The target was a bacterial DUF3037 domain-containing protein: MTYDYAVIRLVPRVDRGEFINVGVILSSSATGFLKTKIHVNEARVLAFDPKADLESMRATLNAIPLICEGGNLAGDLGKLPLRERFHWLTAPRSSSVQTSPVHSGRCRDLQLALDDVFAKMVL

The starting binder was a nanobody: QVQLQESGGGLVQAGGSLRLSCAASGSISSLDIVGWYRQAPGKLRELVAAITKRGLTQYADSVKGRFTISRDNAKNTVYLQMNSLKAEDTAVYYCNAFRFSGRRIYNYWGQGTQVTVSS

Modelled complex:
């Protein structure tokens, strides 16, 4: 199976562009798979920027799994098919929560691929 | 701009119940995700429950089976029904909401309401 993924990044100082990896979003539109795994090391974030707004960052991160589930959101996001929701999630932004560029891979088990990428890139 | 106002906090005995309300100044039907967070003294603010516009819910493991989040668009309000309260539920509870428009993410916080559970 072919999949796409992006790494979720916290960017405490958007103007500086420095980031910490905190998660992965992985998608396979052919199978209807769109899922995420997230882990934040808050001490590392605060060491980067003691003024980081962790509460707003965590709230934004907590919304990502709900966006991955889709369909249940109203407005523009609720109408998008899975592939376009992944595109929305991974679009370039000037915010404290961003993603890496999209990368592609192949696997036999999408959940295992998500777990593997998450362990390699975040843990 | 949306403003969120929490109500329904207070002092309650362990085993008791409270119902928190989050009223929005704008139409709550425009909010894509509304949730409750809580912060106990000396601890980080944590997610308690969230509900999407179409009713998908998510709960923290520590409250599953005891708390229920619901949304009433006619009353422009999101509720958190808290049953079987424990001392560890003592915290300031905050309403949080997101609205998504194009590539923009709008995030709103309420001022919080105190919940105190006595044993």
């Amino acid at each position: 199976m072919t999949y796409d993924y992006a790494v979720i990044r916290l960017v405490p100082r958007v103007d500086r562009g420095e980031f910490i990896n905190v998660g992965v979003i992985l998608s396979s539109s052919a199978t209807g798979f769109l899922k995420t795994k997230i882990h934040v090391n808050e001490a590392r974030v605060l060491a980067f920027d003691p003024k980081a707004d962790l509460e707003s960052m965590r709230a934004t991160l907590n919304a990502i799994p709900l966006i991955c589930e889709g369909g249940n959101l109203a407005g523009d996001l609720g109408k998008l098919p899975l592939r376009e929701r992944f595109h929305w999630l991974t679009a370039p932004r000037s915010s404290s929560v961003q993603t890496s560029p999209v990368h592609s891979g192949r696997c036999r088990d999408l959940q295992l691929a998500l777990d593997d990428v998450f362990a390699k890139m975040v843990l | 701009q949306v403003q969120l106002q929490e109500s329904g906090g207070g002092l309650v005995q362990a085993g008791g119940s409270l119902r928190l309300s989050c009223a929005a100044s704008g139409s709550i039907s425009s909010l894509d995700i509304v949730g409750w967070y809580r912060q106990a003294p000396g601890k980080l603010r944590e997610l308690v429950a969230a509900i999407t516009k179409r009713g998908l819910t998510q709960y923290a493991d520590s409250v599953k089976g005891r708390f229920t989040i619901s949304r009433d668009n006619a009353k422009n309000t999101v509720y958190l029904q808290m049953n079987s309260l424990k001392a560890e539920d003592t915290a300031v509870y905050y309403c949080n909401a997101f609205r998504f428009s194009g590539r923009r993410i709008y995030n709103y916080w309420g001022q919080g309401t105190q919940v105190t559970v006595s044993s």

The site combined a helical face, including target Ala59, Ala63, Leu66 and Trp88, with loops at Gly71 to Gly75 and around Ala91. The binder's CDR1 and CDR2 lay near target Leu73, while CDR3 and part of the framework covered the helices. Numbering runs sequentially along each chain and follows no antibody scheme. Every structure and outcome here was computed, and none was confirmed by experiment.

## D32S+I105E

We begin with D32S+I105E. Binder Asp32 grazed target Leu73 and Ala74, and Ile105 rested on target Trp88. Against the target, the pair made for a far worse predicted binder, with no reliable pose. Putting a charge beside the tryptophan may have been costly, but neither substitution was tested alone.

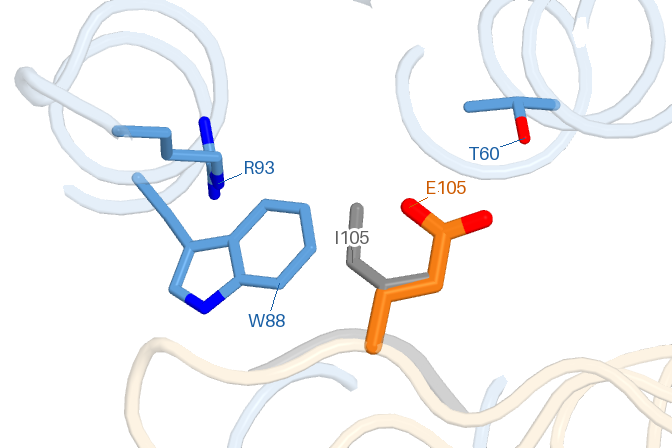
I105E is laid onto the earlier pose, old side chain gray and new orange, with target Thr60, Trp88 and Arg93 in blue. Only one of the repeated predictions is pictured each time, with dashes for its possible hydrogen bonds; a bond that most other predictions lack is treated as absent in the text.

## N96F+R103T

Binder Asn96 brushed target Ala59, while Arg103 touched target Ala91 and hydrogen-bonded through its backbone to Arg93. With N96F+R103T, predicted binding suffered badly. No convincing complex emerged, perhaps because phenylalanine crowded the helix or branched threonine distorted CDR3.

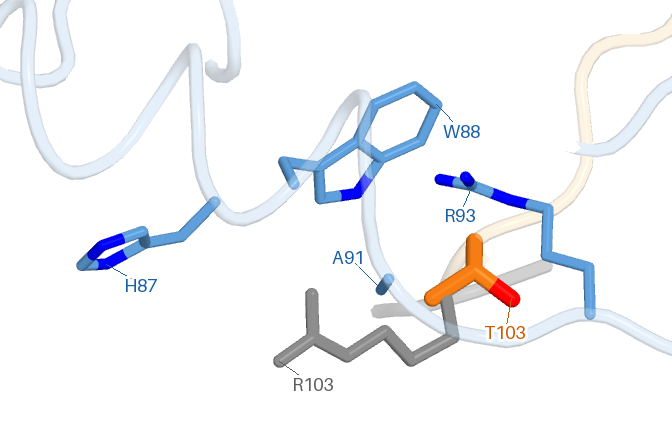
R103T is shown with target His87, Trp88, Ala91 and Arg93.

## R54K+F100N

Binder Arg54 hydrogen-bonded to the target backbone at Gly71 and Asn72, and Phe100 nestled against target Ile67, Leu77 and Trp88. By prediction, R54K+F100N left the nanobody binding far less tightly. Its placement became uncertain. Removing an aromatic ring from that hydrophobic cluster was a plausible cause, though lysine may have contributed.

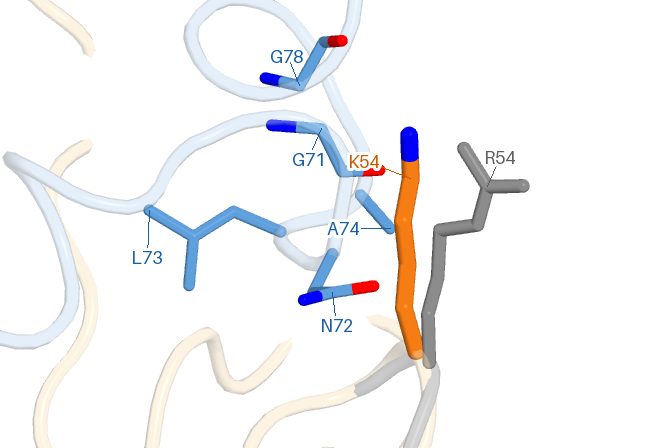
R54K is laid onto the earlier pose, near target Gly71, Asn72 and Leu73.

## R103L+I105M

The binder was next changed by R103L+I105M, at the positions touching target Ala91, Arg93 and Trp88. What followed for predicted binding was enhancement, and this design became the baseline, the best so far and the parent for further substitutions. Leu103 kept the Ala91 contact and the backbone bond to Arg93, and joined Met105 against Trp88. Fuller nonpolar cover of that ring probably helped.

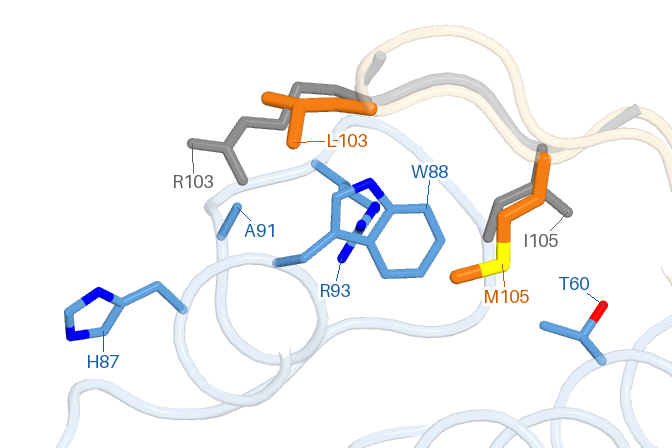
R103L+I105M appears beside target Trp88, Ala91 and Arg93.

## M105I

Binder Met105 lay against target Trp88, and M105I restored the original isoleucine. That made for a much poorer predicted binder than the baseline, without a dependable pose. So Leu103 alone did not deliver the earlier gain, and apparently needed the flexible methionine nearby.

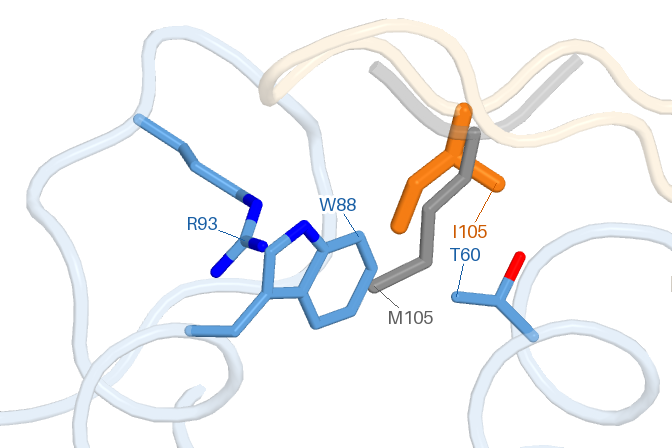
M105I is shown with target Thr60, Trp88 and Arg93.

## F98H

Binder Phe98 covered target Ala59, Thr60 and Ala63. As for F98H, modelled binding suffered severely, and no clear docking remained. Those small side chains formed a largely nonpolar surface, which probably suited phenylalanine better than a smaller, polar ring.

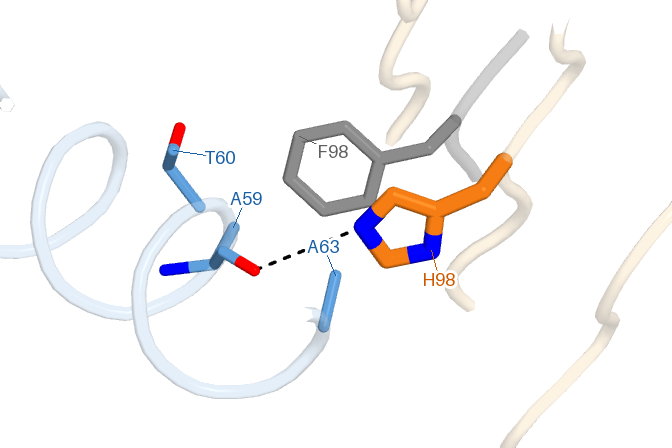
F98H faces target Ala59, Thr60 and Ala63.

## L56D

Binder Leu56 leaned on target Leu66, Glu69 and Asn72. L56D was predicted to leave the nanobody holding on far more weakly. No trustworthy pose survived, but aspartate would plausibly both lose hydrophobic contact and repel Glu69.

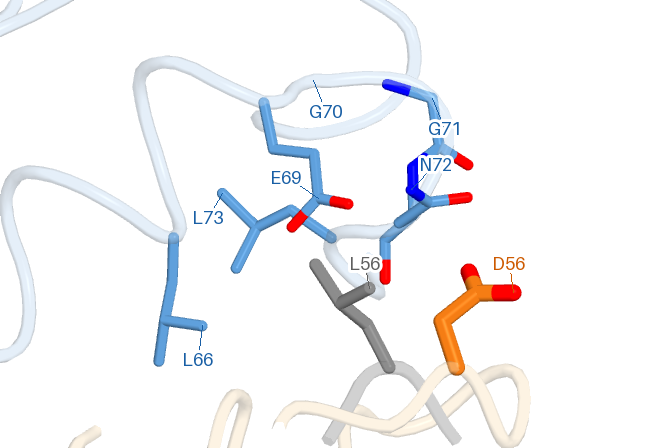
L56D sits near target Leu66, Glu69 and Asn72.

## L56N

The same leucine, against target Leu66, Glu69 and Asn72, was then changed by L56N. What followed was impairment of computed binding. Asn56 touched target Leu73 instead, binder Met105 gained contact with target Thr60, and binder Asn107 lost its hydrogen bond to target Ser56. The milder loss than with aspartate suggested that polarity was costly here and negative charge costlier.

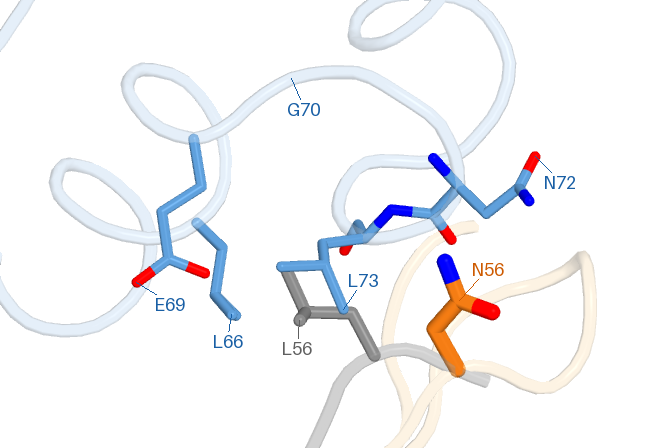
L56N is shown with target Leu66, Glu69, Asn72 and Leu73.

## T52S+L103P

Binder Thr52 touched target Leu66 and Leu73 and hydrogen-bonded to the Asn72 backbone, while Leu103 met target Trp88, Ala91 and Arg93. T52S+L103P made for a far weaker binder in the prediction, with no settled position. Serine lacks threonine's methyl group, and proline restricts the backbone and removes its amide hydrogen. Either could have mattered.

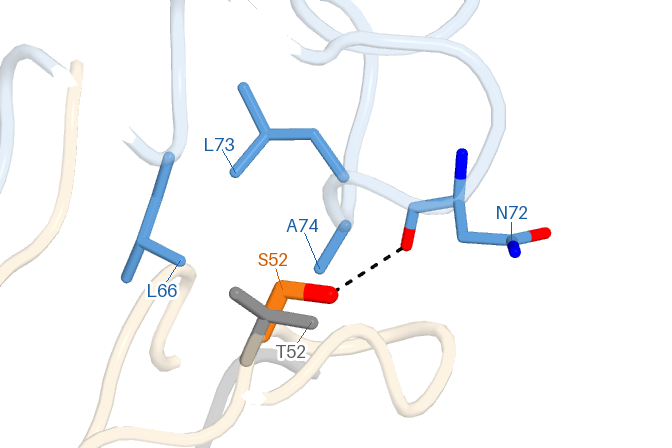
T52S appears beside target Leu66, Asn72 and Leu73.

## M105L

We return to binder Met105, on target Trp88. On the matter of M105L, expected binding fell sharply, and the complex could not be placed reliably. With both leucine and isoleucine faring poorly alongside Leu103, methionine's unbranched reach seemed to matter beyond simple hydrophobicity.

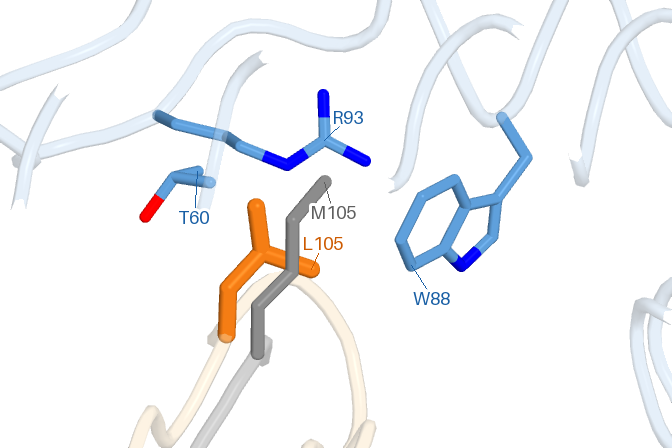
M105L is drawn with target Thr60, Trp88 and Arg93.

## K53S

Binder Lys53 rested against target Ala74. K53S left the nanobody binding much more tightly, by prediction, and joined the baseline. Ser53 hydrogen-bonded to the Ala74 backbone, and binder Thr52 gained packing against target Asn72. A short hydroxyl side chain probably fitted this loop more snugly than a long, charged one.

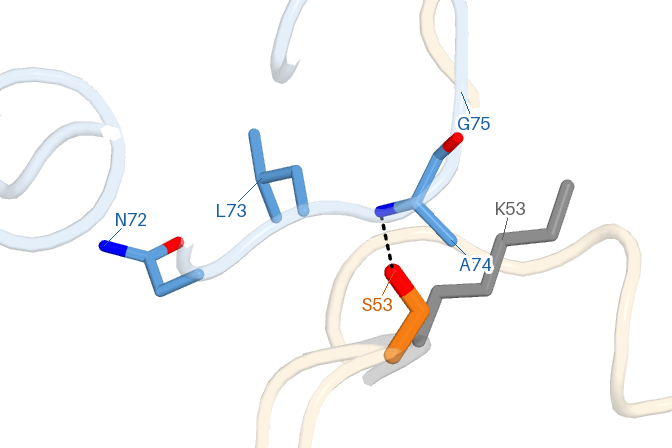
K53S lies beside target Asn72, Leu73, Ala74 and Gly75.

## D32E

Binder Asp32, which only skimmed target Leu73 and Gly75, was changed by D32E. What followed was stronger predicted binding, and the substitution was carried forward. Glu32 pressed against Leu73 and hydrogen-bonded to the target backbone at Ala74 and Gly75, although binder Leu56 lost contact with target Glu69. The extra methylene likely brought the same charge within reach of the backbone amides.

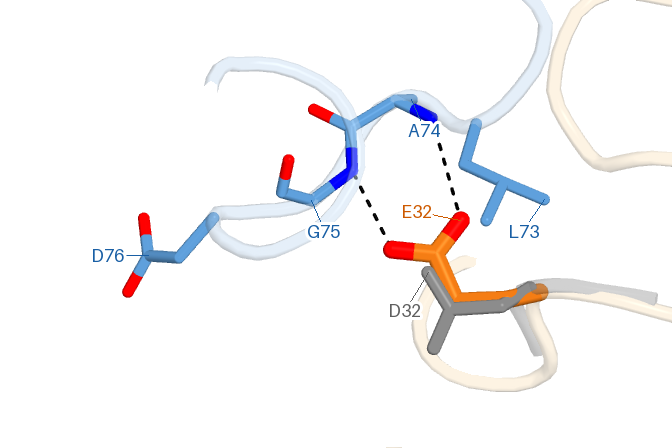
D32E is shown with target Leu73, Ala74, Gly75 and Asp76.

## T52L+L56T

Binder Thr52 now contacted target Leu66, Asn72 and Leu73 and still bonded to the Asn72 backbone, while Leu56 also touched Asn72. Against the target, T52L+L56T made for a far worse modelled binder. Leu52 kept the packing but lost the hydrogen bond. Thr56 gained one to Asn72, yet binder Glu32 lost its bond to target Gly75, and binder Gln58 parted from Leu66. The bulkier leucine may have disturbed the fit, though the two effects were not separated.

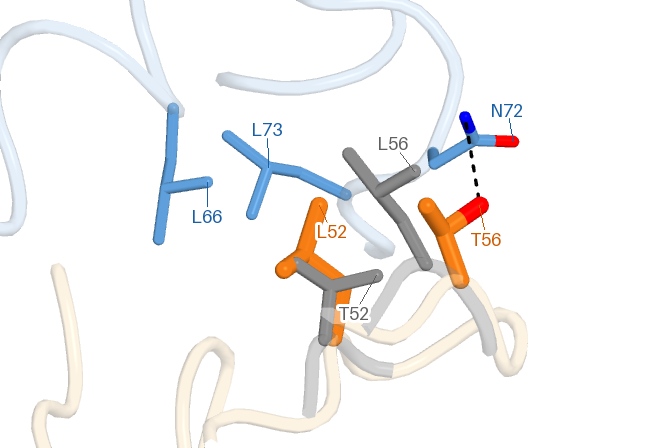
T52L+L56T faces target Leu66, Asn72 and Leu73.

## L103F

Binder Leu103 lay on target Trp88 and Ala91, its backbone bonded to Arg93. With L103F, predicted binding was essentially unaffected, and the baseline kept leucine. Phenylalanine made the same contacts, suggesting room for a larger hydrophobic group but no reward for it.

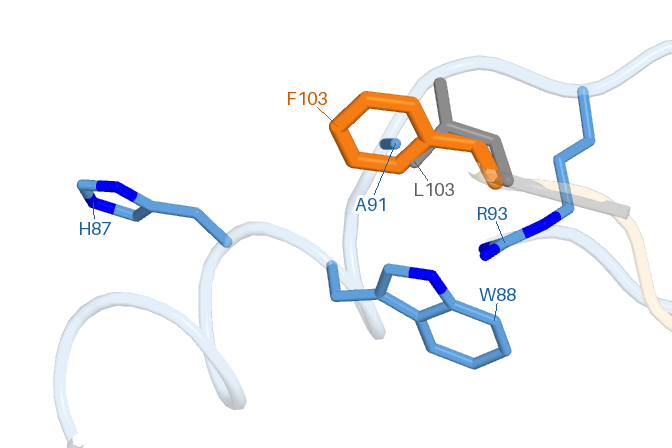
L103F appears with target His87, Trp88, Ala91 and Arg93.

## I33L+T52H

Binder Ile33 touched target Ala63, Leu66 and Leu73, and Thr52 shared those leucines while bonding to target Asn72. I33L+T52H was expected to leave the nanobody binding far less tightly. No credible pose appeared, perhaps because this close-packed patch could not accept altered branching or a bulky ring.

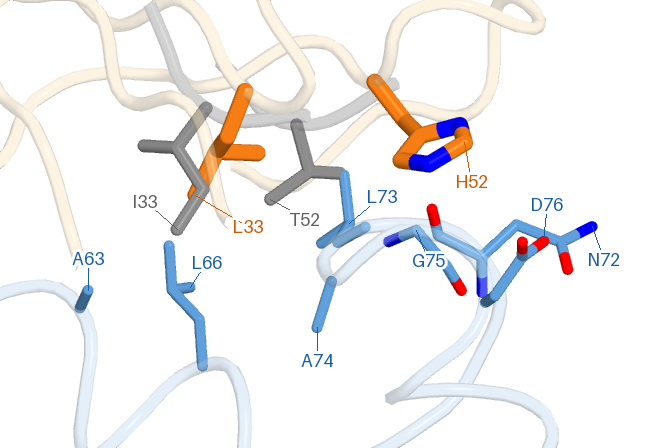
I33L+T52H is shown with target Ala63, Leu66, Asn72 and Leu73.

## What this target wants

The best design carried D32E+K53S+R103L+I105M and was predicted to bind far better than the start, with a confidently modelled interface: QVQLQESGGGLVQAGGSLRLSCAASGSISSLEIVGWYRQAPGKLRELVAAITSRGLTQYADSVKGRFTISRDNAKNTVYLQMNSLKAEDTAVYYCNAFRFSGLRMYNYWGQGTQVTVSS

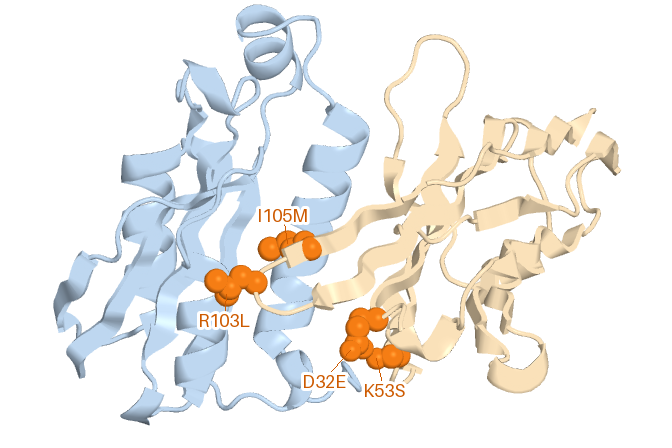
The final complex shows the target in pale blue and the binder in pale orange, with side chains that differ from the start as orange spheres.

Along the target loop from Gly71 to Gly75, the predictions favored side chains that hydrogen-bond to its backbone: binder Glu32, Thr52, Ser53 and Arg54. The evidence was clearest at 32 and 53, where the substitutions were made singly.

Over the helices, they favored nonpolar cover from binder Ile33, Phe98 and Phe100, though only Phe98 was tested alone. Around target Trp88, they preferred flexible Met105 paired with leucine or phenylalanine at 103. Framework Tyr37 and Trp109 added hydrogen bonds but were never varied.

The predictions argued against histidine at binder position 98, aspartate or asparagine in place of Leu56, and branched side chains at 105 alongside Leu103. Bulkier residues at 52 also looked risky, although they appeared only in paired substitutions.